# Minibinder variants against ThiS

The target is the sulfur carrier protein ThiS from Vibrionaceae.

Target sequence: MQIWLNDQSYTPVAADNLLALVHELSLPEQSLAMSVAGNIVPRSQWQQTPLTEGIQIALFQAIAGG

Starting binder sequence: SFYYVLVQLAYALKDEFRKRITENFDVNIFDADDGGGQFYFFEVPARLVDKFLKFAHELADELRRESGGAFVDVSLFRKQ

Computed backbone of the complex, before any changes:
Amino acid sequence: MQIWLNDQSYTPVAADNLLALVHELSLPEQSLAMSVAGNIVPRSQWQQTPLTEGIQIALFQAIAGG
Amino acid sequence: SFYYVLVQLAYALKDEFRKRITENFDVNIFDADDGGGQFYFFEVPARLVDKFLKFAHELADELRRESGGAFVDVSLFRKQ
């Protein structure tokens, strides 16, 4: 299965949802925002958002002081 | 280039916050709702981000005071 992270392809090792993907990539979950196909996915909904073939994910990192 | 401003706020404030932003800025807005509050994600051109953040923080302070402390959070993001 291949997915898109900020327009670059990625093949998850074990992740099957957005929260698992965040952990697999060792991303700082408390300072991260994500969108799927241009729609923001609130952090509370990451575990319930499955990874599917070709899903378009954008990753946003909080800037200090924000 | 763009910066992204995430605003999470109480439902009671959502329409006034959006209205005040759109009256003062021409920016793209993406929104979501997780059942506990409203989320706005503003795509802000870099040349406007300082003005936008100042306005957004001042508006958040104003609406918190007027509502007796209703929740508003403003955070700045960059696309990775």

All structures and outcomes here are computed predictions, plausible but not checked by experiment.

## Strand 4 and neighbouring Phe41

The takeaway for F77L is that predicted binding deteriorates. Binder Phe77, on strand 4, lies against target Leu32, Ala33, Phe60, Gln61 and Ala62, and with leucine there the binder cannot be placed reliably. The smaller side chain probably covers too little of this largely nonpolar patch. The starting design remains the parent, meaning the best design so far, from which each mutant is made and against which it is judged.

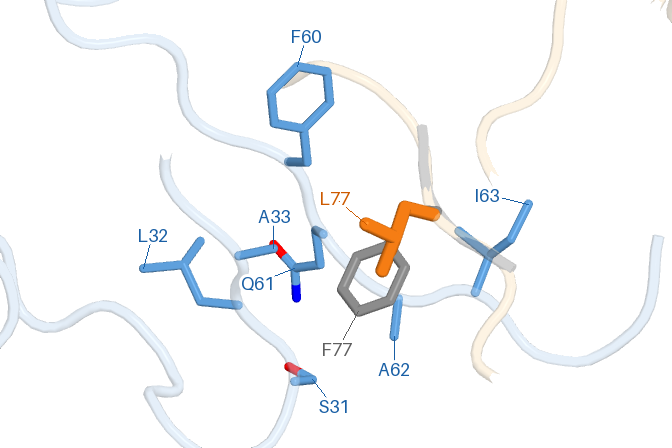
F77L, with the old side chain in gray, the new one in orange, and target residues including Leu32, Ala33 and Phe60 in blue. Only one of the repeated predictions is pictured each time, with dashes for its possible hydrogen bonds; the text follows the consensus of the predictions, so the two can differ.

Mutant F41S/F77L gives a predicted loss of affinity. It repeats the leucine swap and also removes the ring of binder Phe41, which reaches from strand 3 to target Ile40 and Phe60. The bound arrangement is again uncertain, and since F77L is harmful alone, the serine's share is unknown.

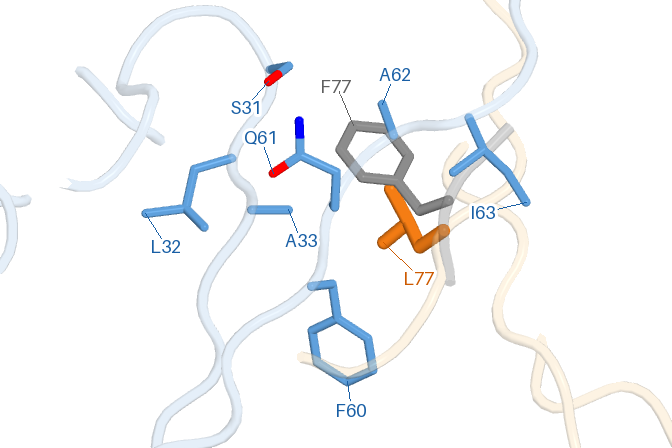
The F77L swap of F41S/F77L, beside target Ser31 to Ala33 and Phe60 to Ile63.

As for F41L/R78L, the binder is expected to end up binding worse. Leu41 still meets target Ile40 and Phe60, while Leu78 keeps the arginine's backbone hydrogen bond with target Gln61 and its contact with Ile63. Further along, the backbone of binder Gln80 loses a hydrogen bond to target Asn6. Neither swap can be blamed individually.

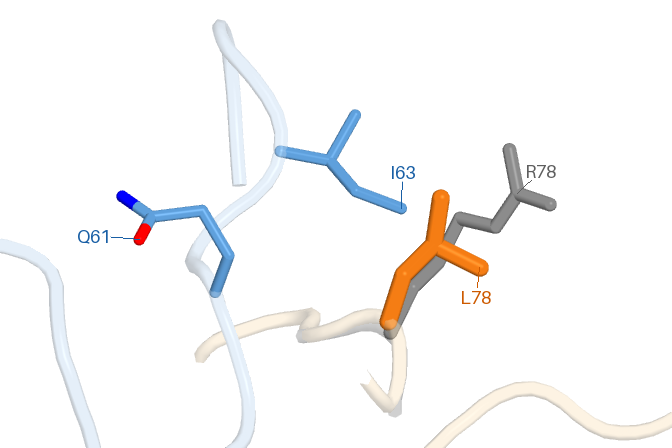
The R78L swap of F41L/R78L, with target Gln61 and Ile63.

The computed binding call for L76F is a loss. Binder Leu76 pairs its backbone with that of target Ile63 and also rests against that residue. The mutant has no dependable bound structure, perhaps because a rigid ring fits poorly where the two backbones run so close.

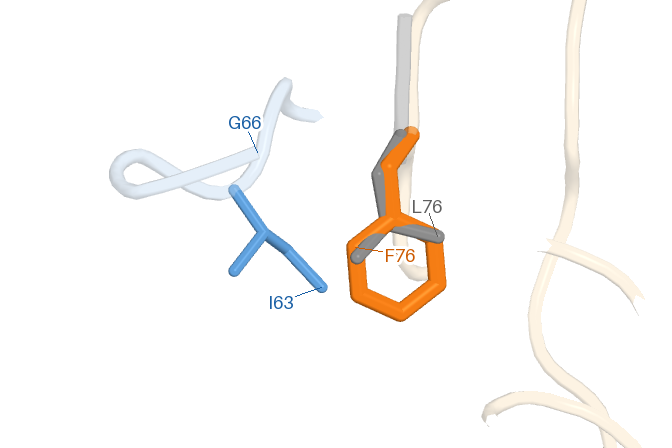
L76F near target Ile63 and Gly66.

The thing to know about R78F is that it leaves the modelled interaction about as strong as before. Phe78 retains the backbone bond to target Gln61 and the contact with Ile63, and now leans on Gln61 as well. A positive charge therefore seems dispensable here, but the ring brings no clear benefit and the parent keeps Arg78.

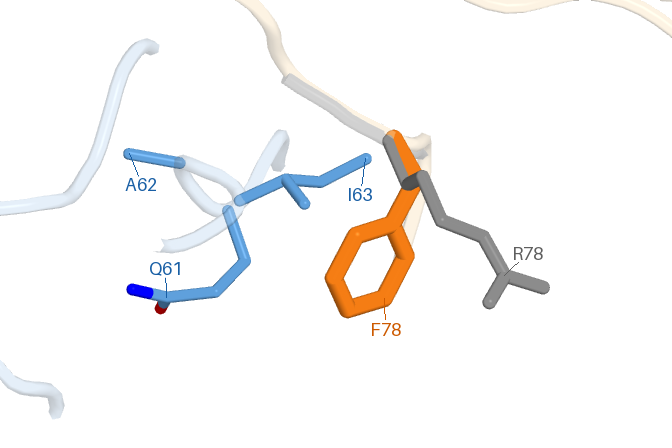
R78F alongside target Gln61, Ala62 and Ile63.

## Across the sheet, from strand 2 to strand 4

For D31S, the takeaway is that predicted binding improves greatly. Binder Asp31, on strand 2, has no consistent contact with the target, and serine only grazes target Ile40, so direct contacts do not explain the size of the gain. Removing a charge, or a residue that is poorly suited to strands, may help this part of the sheet settle. D31S is carried forward in the new parent.

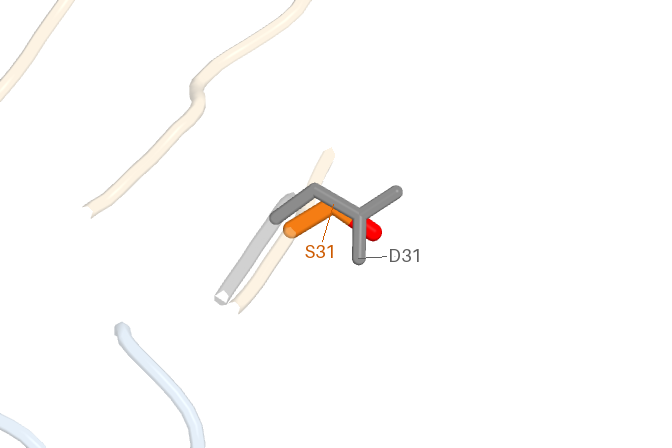
D31S, with no target residue near enough to be drawn.

Mutant F41I/F77Y shows a large drop in predicted affinity. Both new side chains meet the same target residues as the phenylalanines they replace, but the parent's hydrogen bond from the backbone of binder Asp33 to target Gln45 disappears. A branched side chain at 41 or an added hydroxyl at 77 could shift how the sheet sits, though their effects cannot be separated.

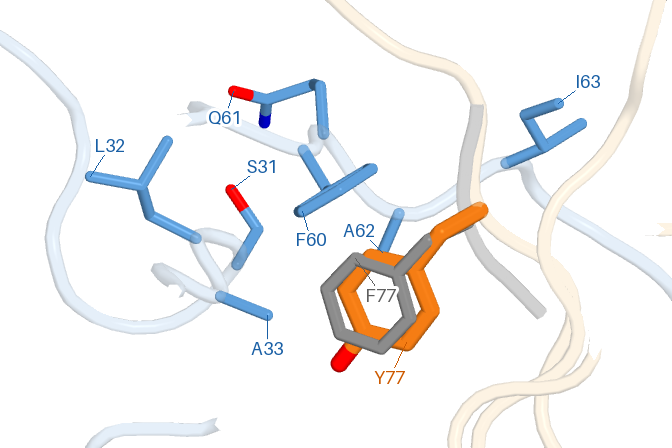
The F77Y swap of F41I/F77Y, among target residues including Leu32, Ala33, Phe60 and Ala62.

With R78T, the binder ends up binding far worse in the prediction. Threonine preserves the backbone bond to target Gln61 and the contact with Ile63, and binder Gln80 even gains a contact with target Phe60. These contacts do not account for the loss. One possibility is that a short, branched side chain covers Ile63 less well than arginine or phenylalanine does.

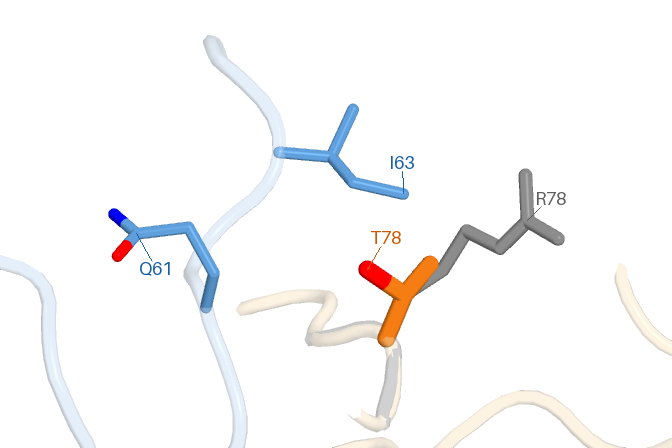
R78T next to target Gln61 and Ile63.

The predicted binding call for F30E is a gain. Binder Phe30, on strand 2, only brushes target Gly38, whereas glutamate makes fuller contact with that loop residue. A flexible, polar side chain plausibly suits this edge of the interface better than a ring with little to cover. The parent now carries F30E/D31S.

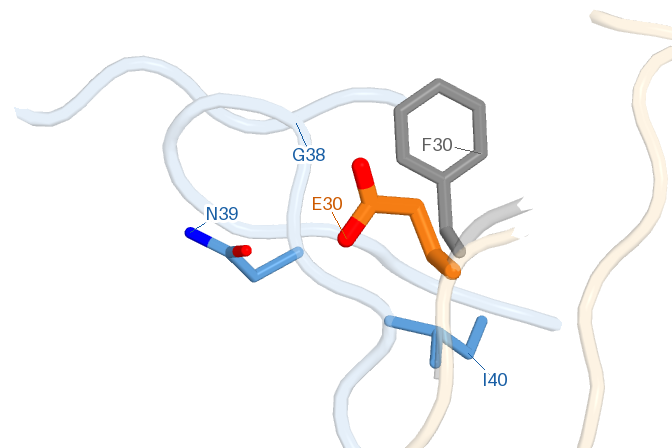
F30E by target Gly38, Asn39 and Ile40.

## The side facing target Ile40 to Gln45

What to know about E30H/A32I is that it sharply weakens the modelled interaction. His30 contacts target Asn39 and Ile40 instead of Gly38, and Ile32 reaches target Ile40 in addition to the alanine's partner, Pro42. Meanwhile, binder Asp33 and Asp34 both lose hold of target Gln45. Extra bulk on strand 2 may displace its far end, though this mutant isolates neither swap.

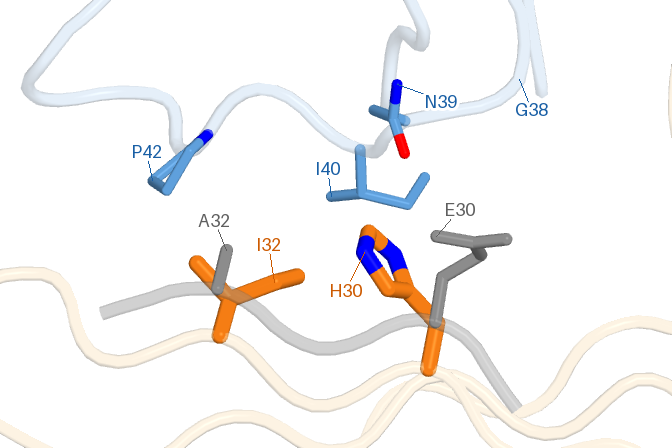
E30H/A32I with target Gly38, Asn39, Ile40 and Pro42.

The takeaway for D34R/L53T is that computed binding deteriorates severely. Binder Asp34 sits against target Pro42 and Gln45 and hydrogen-bonds to Ser44, while binder Leu53, in helix 2, only skims target Gly66. The mutant's position on the target is unresolved. Arginine may disrupt the Ser44 bond, threonine may unsettle the binder's helix, or both may contribute.

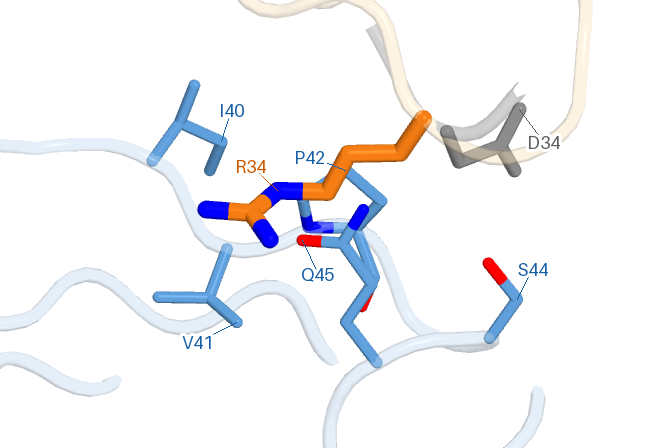
The D34R swap of D34R/L53T, laid onto the parent's pose, with target Ile40 to Pro42, Ser44 and Gln45.

Mutant F41Y brings a large predicted loss of affinity. The parent's Phe41 lies against target Ile40 and Phe60, and adding just a hydroxyl leaves no trustworthy model of the complex. A likely reason is that these nonpolar surroundings offer the hydroxyl neither room nor a hydrogen-bond partner.

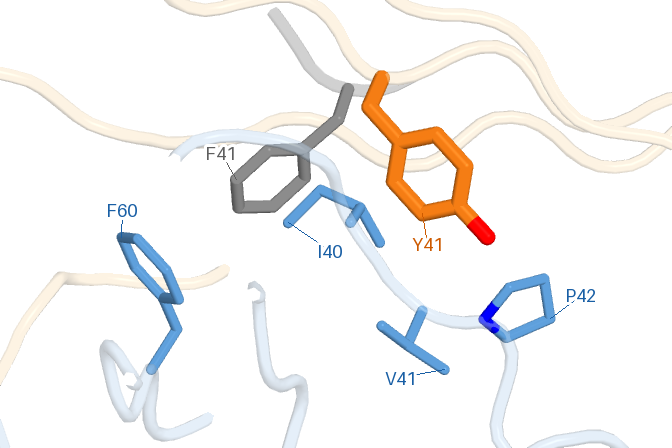
F41Y amid target Ile40, Val41, Pro42 and Phe60.

As for D34N, the binder is predicted to bind much worse. Asparagine stays against target Pro42 but gives up the hydrogen bond to Ser44 and the contact with Gln45. Because the two side chains are nearly the same size, the result points to the carboxylate itself, which is a stronger acceptor for a serine hydroxyl than an amide is.

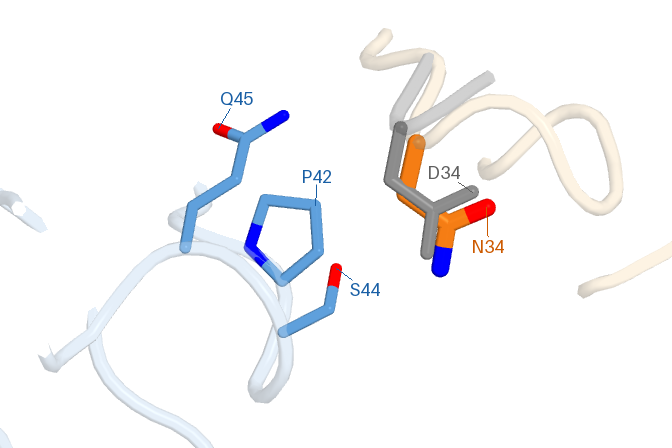
D34N beside target Pro42, Ser44 and Gln45.

The modelled binding call for L6V is a heavy loss. Binder Leu6, on strand 1, makes only glancing contact with target Ile40, yet the valine mutant cannot be positioned with any certainty. So slight a contact hardly explains this. Leucine's extra length may instead support neighbouring binder side chains.

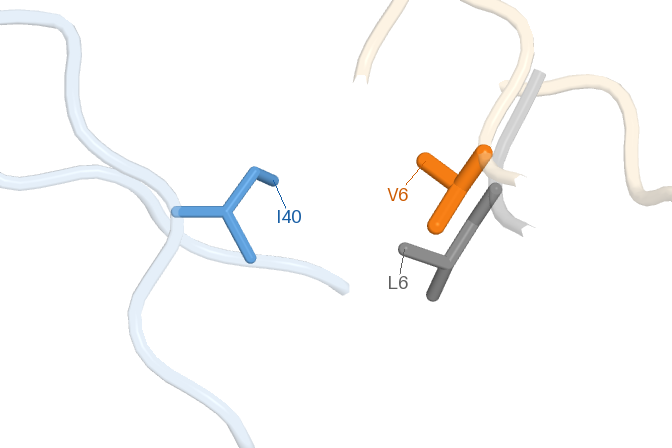
L6V and target Ile40.

The thing to know about A32L is that it greatly weakens the predicted interaction. Leucine keeps the contact with target Pro42 and adds Ile40, and binder Glu30 picks up target Asn39 and Ile40. However, binder Asp33 loses its backbone bond to target Gln45, and Asp34 also parts from that residue. The same losses accompany isoleucine at 32, suggesting that a small side chain lets strand 2 lie close to the target.

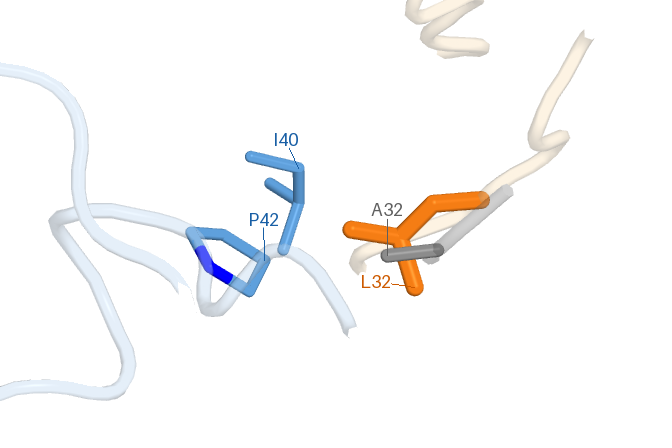
A32L against target Ile40 and Pro42.

## Strand 4, the C-terminus and the tip of strand 2

For D34V/F77W, the takeaway is a steep decline in expected binding. Valine cannot reproduce the hydrogen bond from binder Asp34 to target Ser44, and tryptophan may be too large for the site that binder Phe77 occupies by target Ala33 and Phe60. No reliable complex emerges, so either swap or both could be responsible.

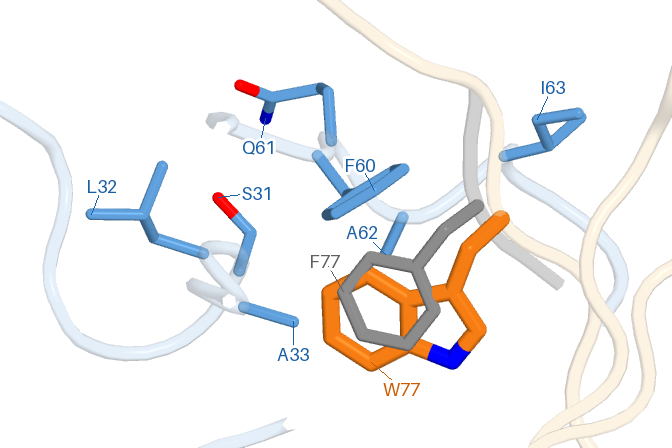
The F77W swap of D34V/F77W, with target residues including Leu32, Ala33, Phe60 and Gln61.

Mutant Q80I comes out roughly level with the parent in predicted affinity. The binder's terminal residue keeps its backbone hydrogen bonds to target Asn6 and Leu59 and still rests on Leu59. Isoleucine exchanges the glutamine's hydrogen bond to target Gln61 for nonpolar contact with it, apparently an even trade. Binder Glu30 also gains contact with target Asn39, but the swap is not carried forward.

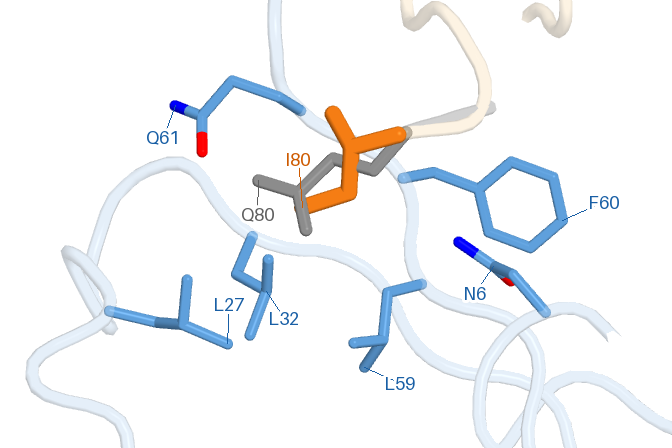
Q80I near target residues including Asn6, Leu59 and Gln61.

With F77K, the binder is computed to end up binding far worse. Lysine hydrogen-bonds to the backbone of target Ser31 and still lies along Ala33, Phe60 and Gln61, but the ring's contacts with Leu32 and Ala62 are gone. The new bond probably cannot repay the cost of placing a thin, charged side chain on a nonpolar patch.

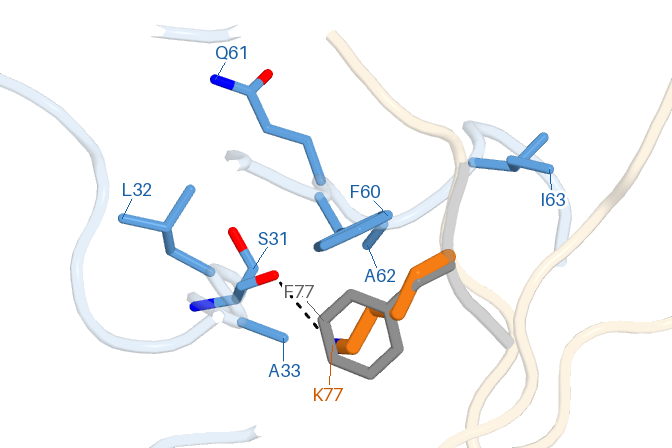
F77K among target Ser31 to Ala33 and Phe60 to Ile63.

The predicted binding call for D33E/Q80L is a gain. Glu33 keeps the backbone bond to target Gln45. Leu80 keeps those to target Asn6 and Leu59, and lies against Gln61 instead of hydrogen-bonding to it. Elsewhere, binder Glu30 gains contact with target Asn39 and Ile40, while binder Asp34 loses contact with target Gln45. The benefit may come from leucine's fit or from a small shift of strand 2, and neither swap is tested alone. Both are kept.

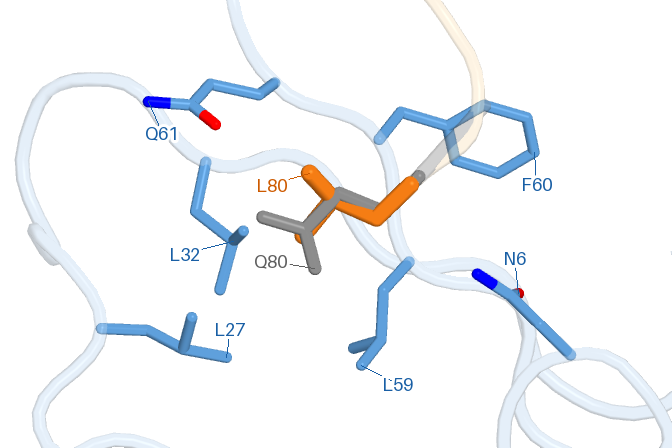
The Q80L swap of D33E/Q80L, with target residues including Asn6, Leu27, Leu59 and Gln61.

## The whole interface

The best design overall is F30E/D31S/D33E/Q80L. It is predicted to bind far better than the starting design, and its interface is modelled with confidence.

Final binder sequence: SFYYVLVQLAYALKDEFRKRITENFDVNIESAEDGGGQFYFFEVPARLVDKFLKFAHELADELRRESGGAFVDVSLFRKL

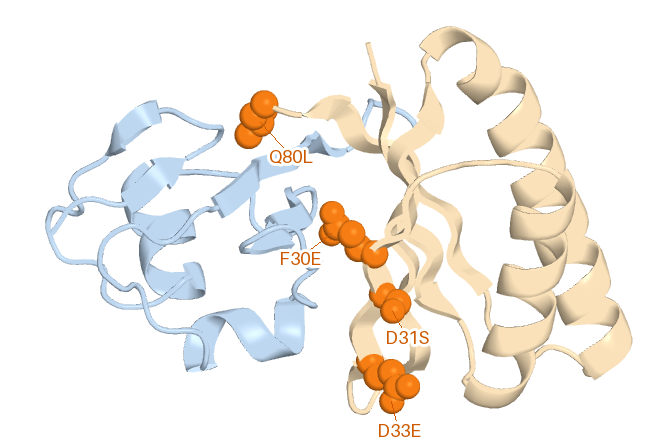
The final complex, with the target in pale blue, the binder in pale orange, and the side chains changed by F30E/D31S/D33E/Q80L as orange spheres.

The predictions favor a binder that pairs with the target's strand, through backbone hydrogen bonds from binder positions 76, 78 and 80 to target Ile63, Gln61 and Leu59. Leucine is preferred over phenylalanine at 76. Position 78 accepts arginine or phenylalanine but fares poorly with threonine. Position 80 accepts glutamine or isoleucine, and leucine does well alongside Glu33.

Beside that pairing, they favor phenylalanine at binder positions 41 and 77, both against target Phe60, with binder Leu6 next to target Ile40. Every mutant that alters one of these ranks lower. The single swaps argue specifically against tyrosine at 41, leucine or lysine at 77, and valine at 6.

On the binder's strand 2, the favored residues are serine at 31, a small alanine at 32 over target Pro42, and aspartate at 34 to bond with target Ser44. Glutamate suits position 30, where in the final design it lies along target Gly38 to Ile40 and hydrogen-bonds to the Ile40 backbone. The changes to avoid here are removing the carboxylate at 34 and adding bulk at 32, which gains nearby contacts but is predicted to cost the backbone bond from binder position 33 to target Gln45.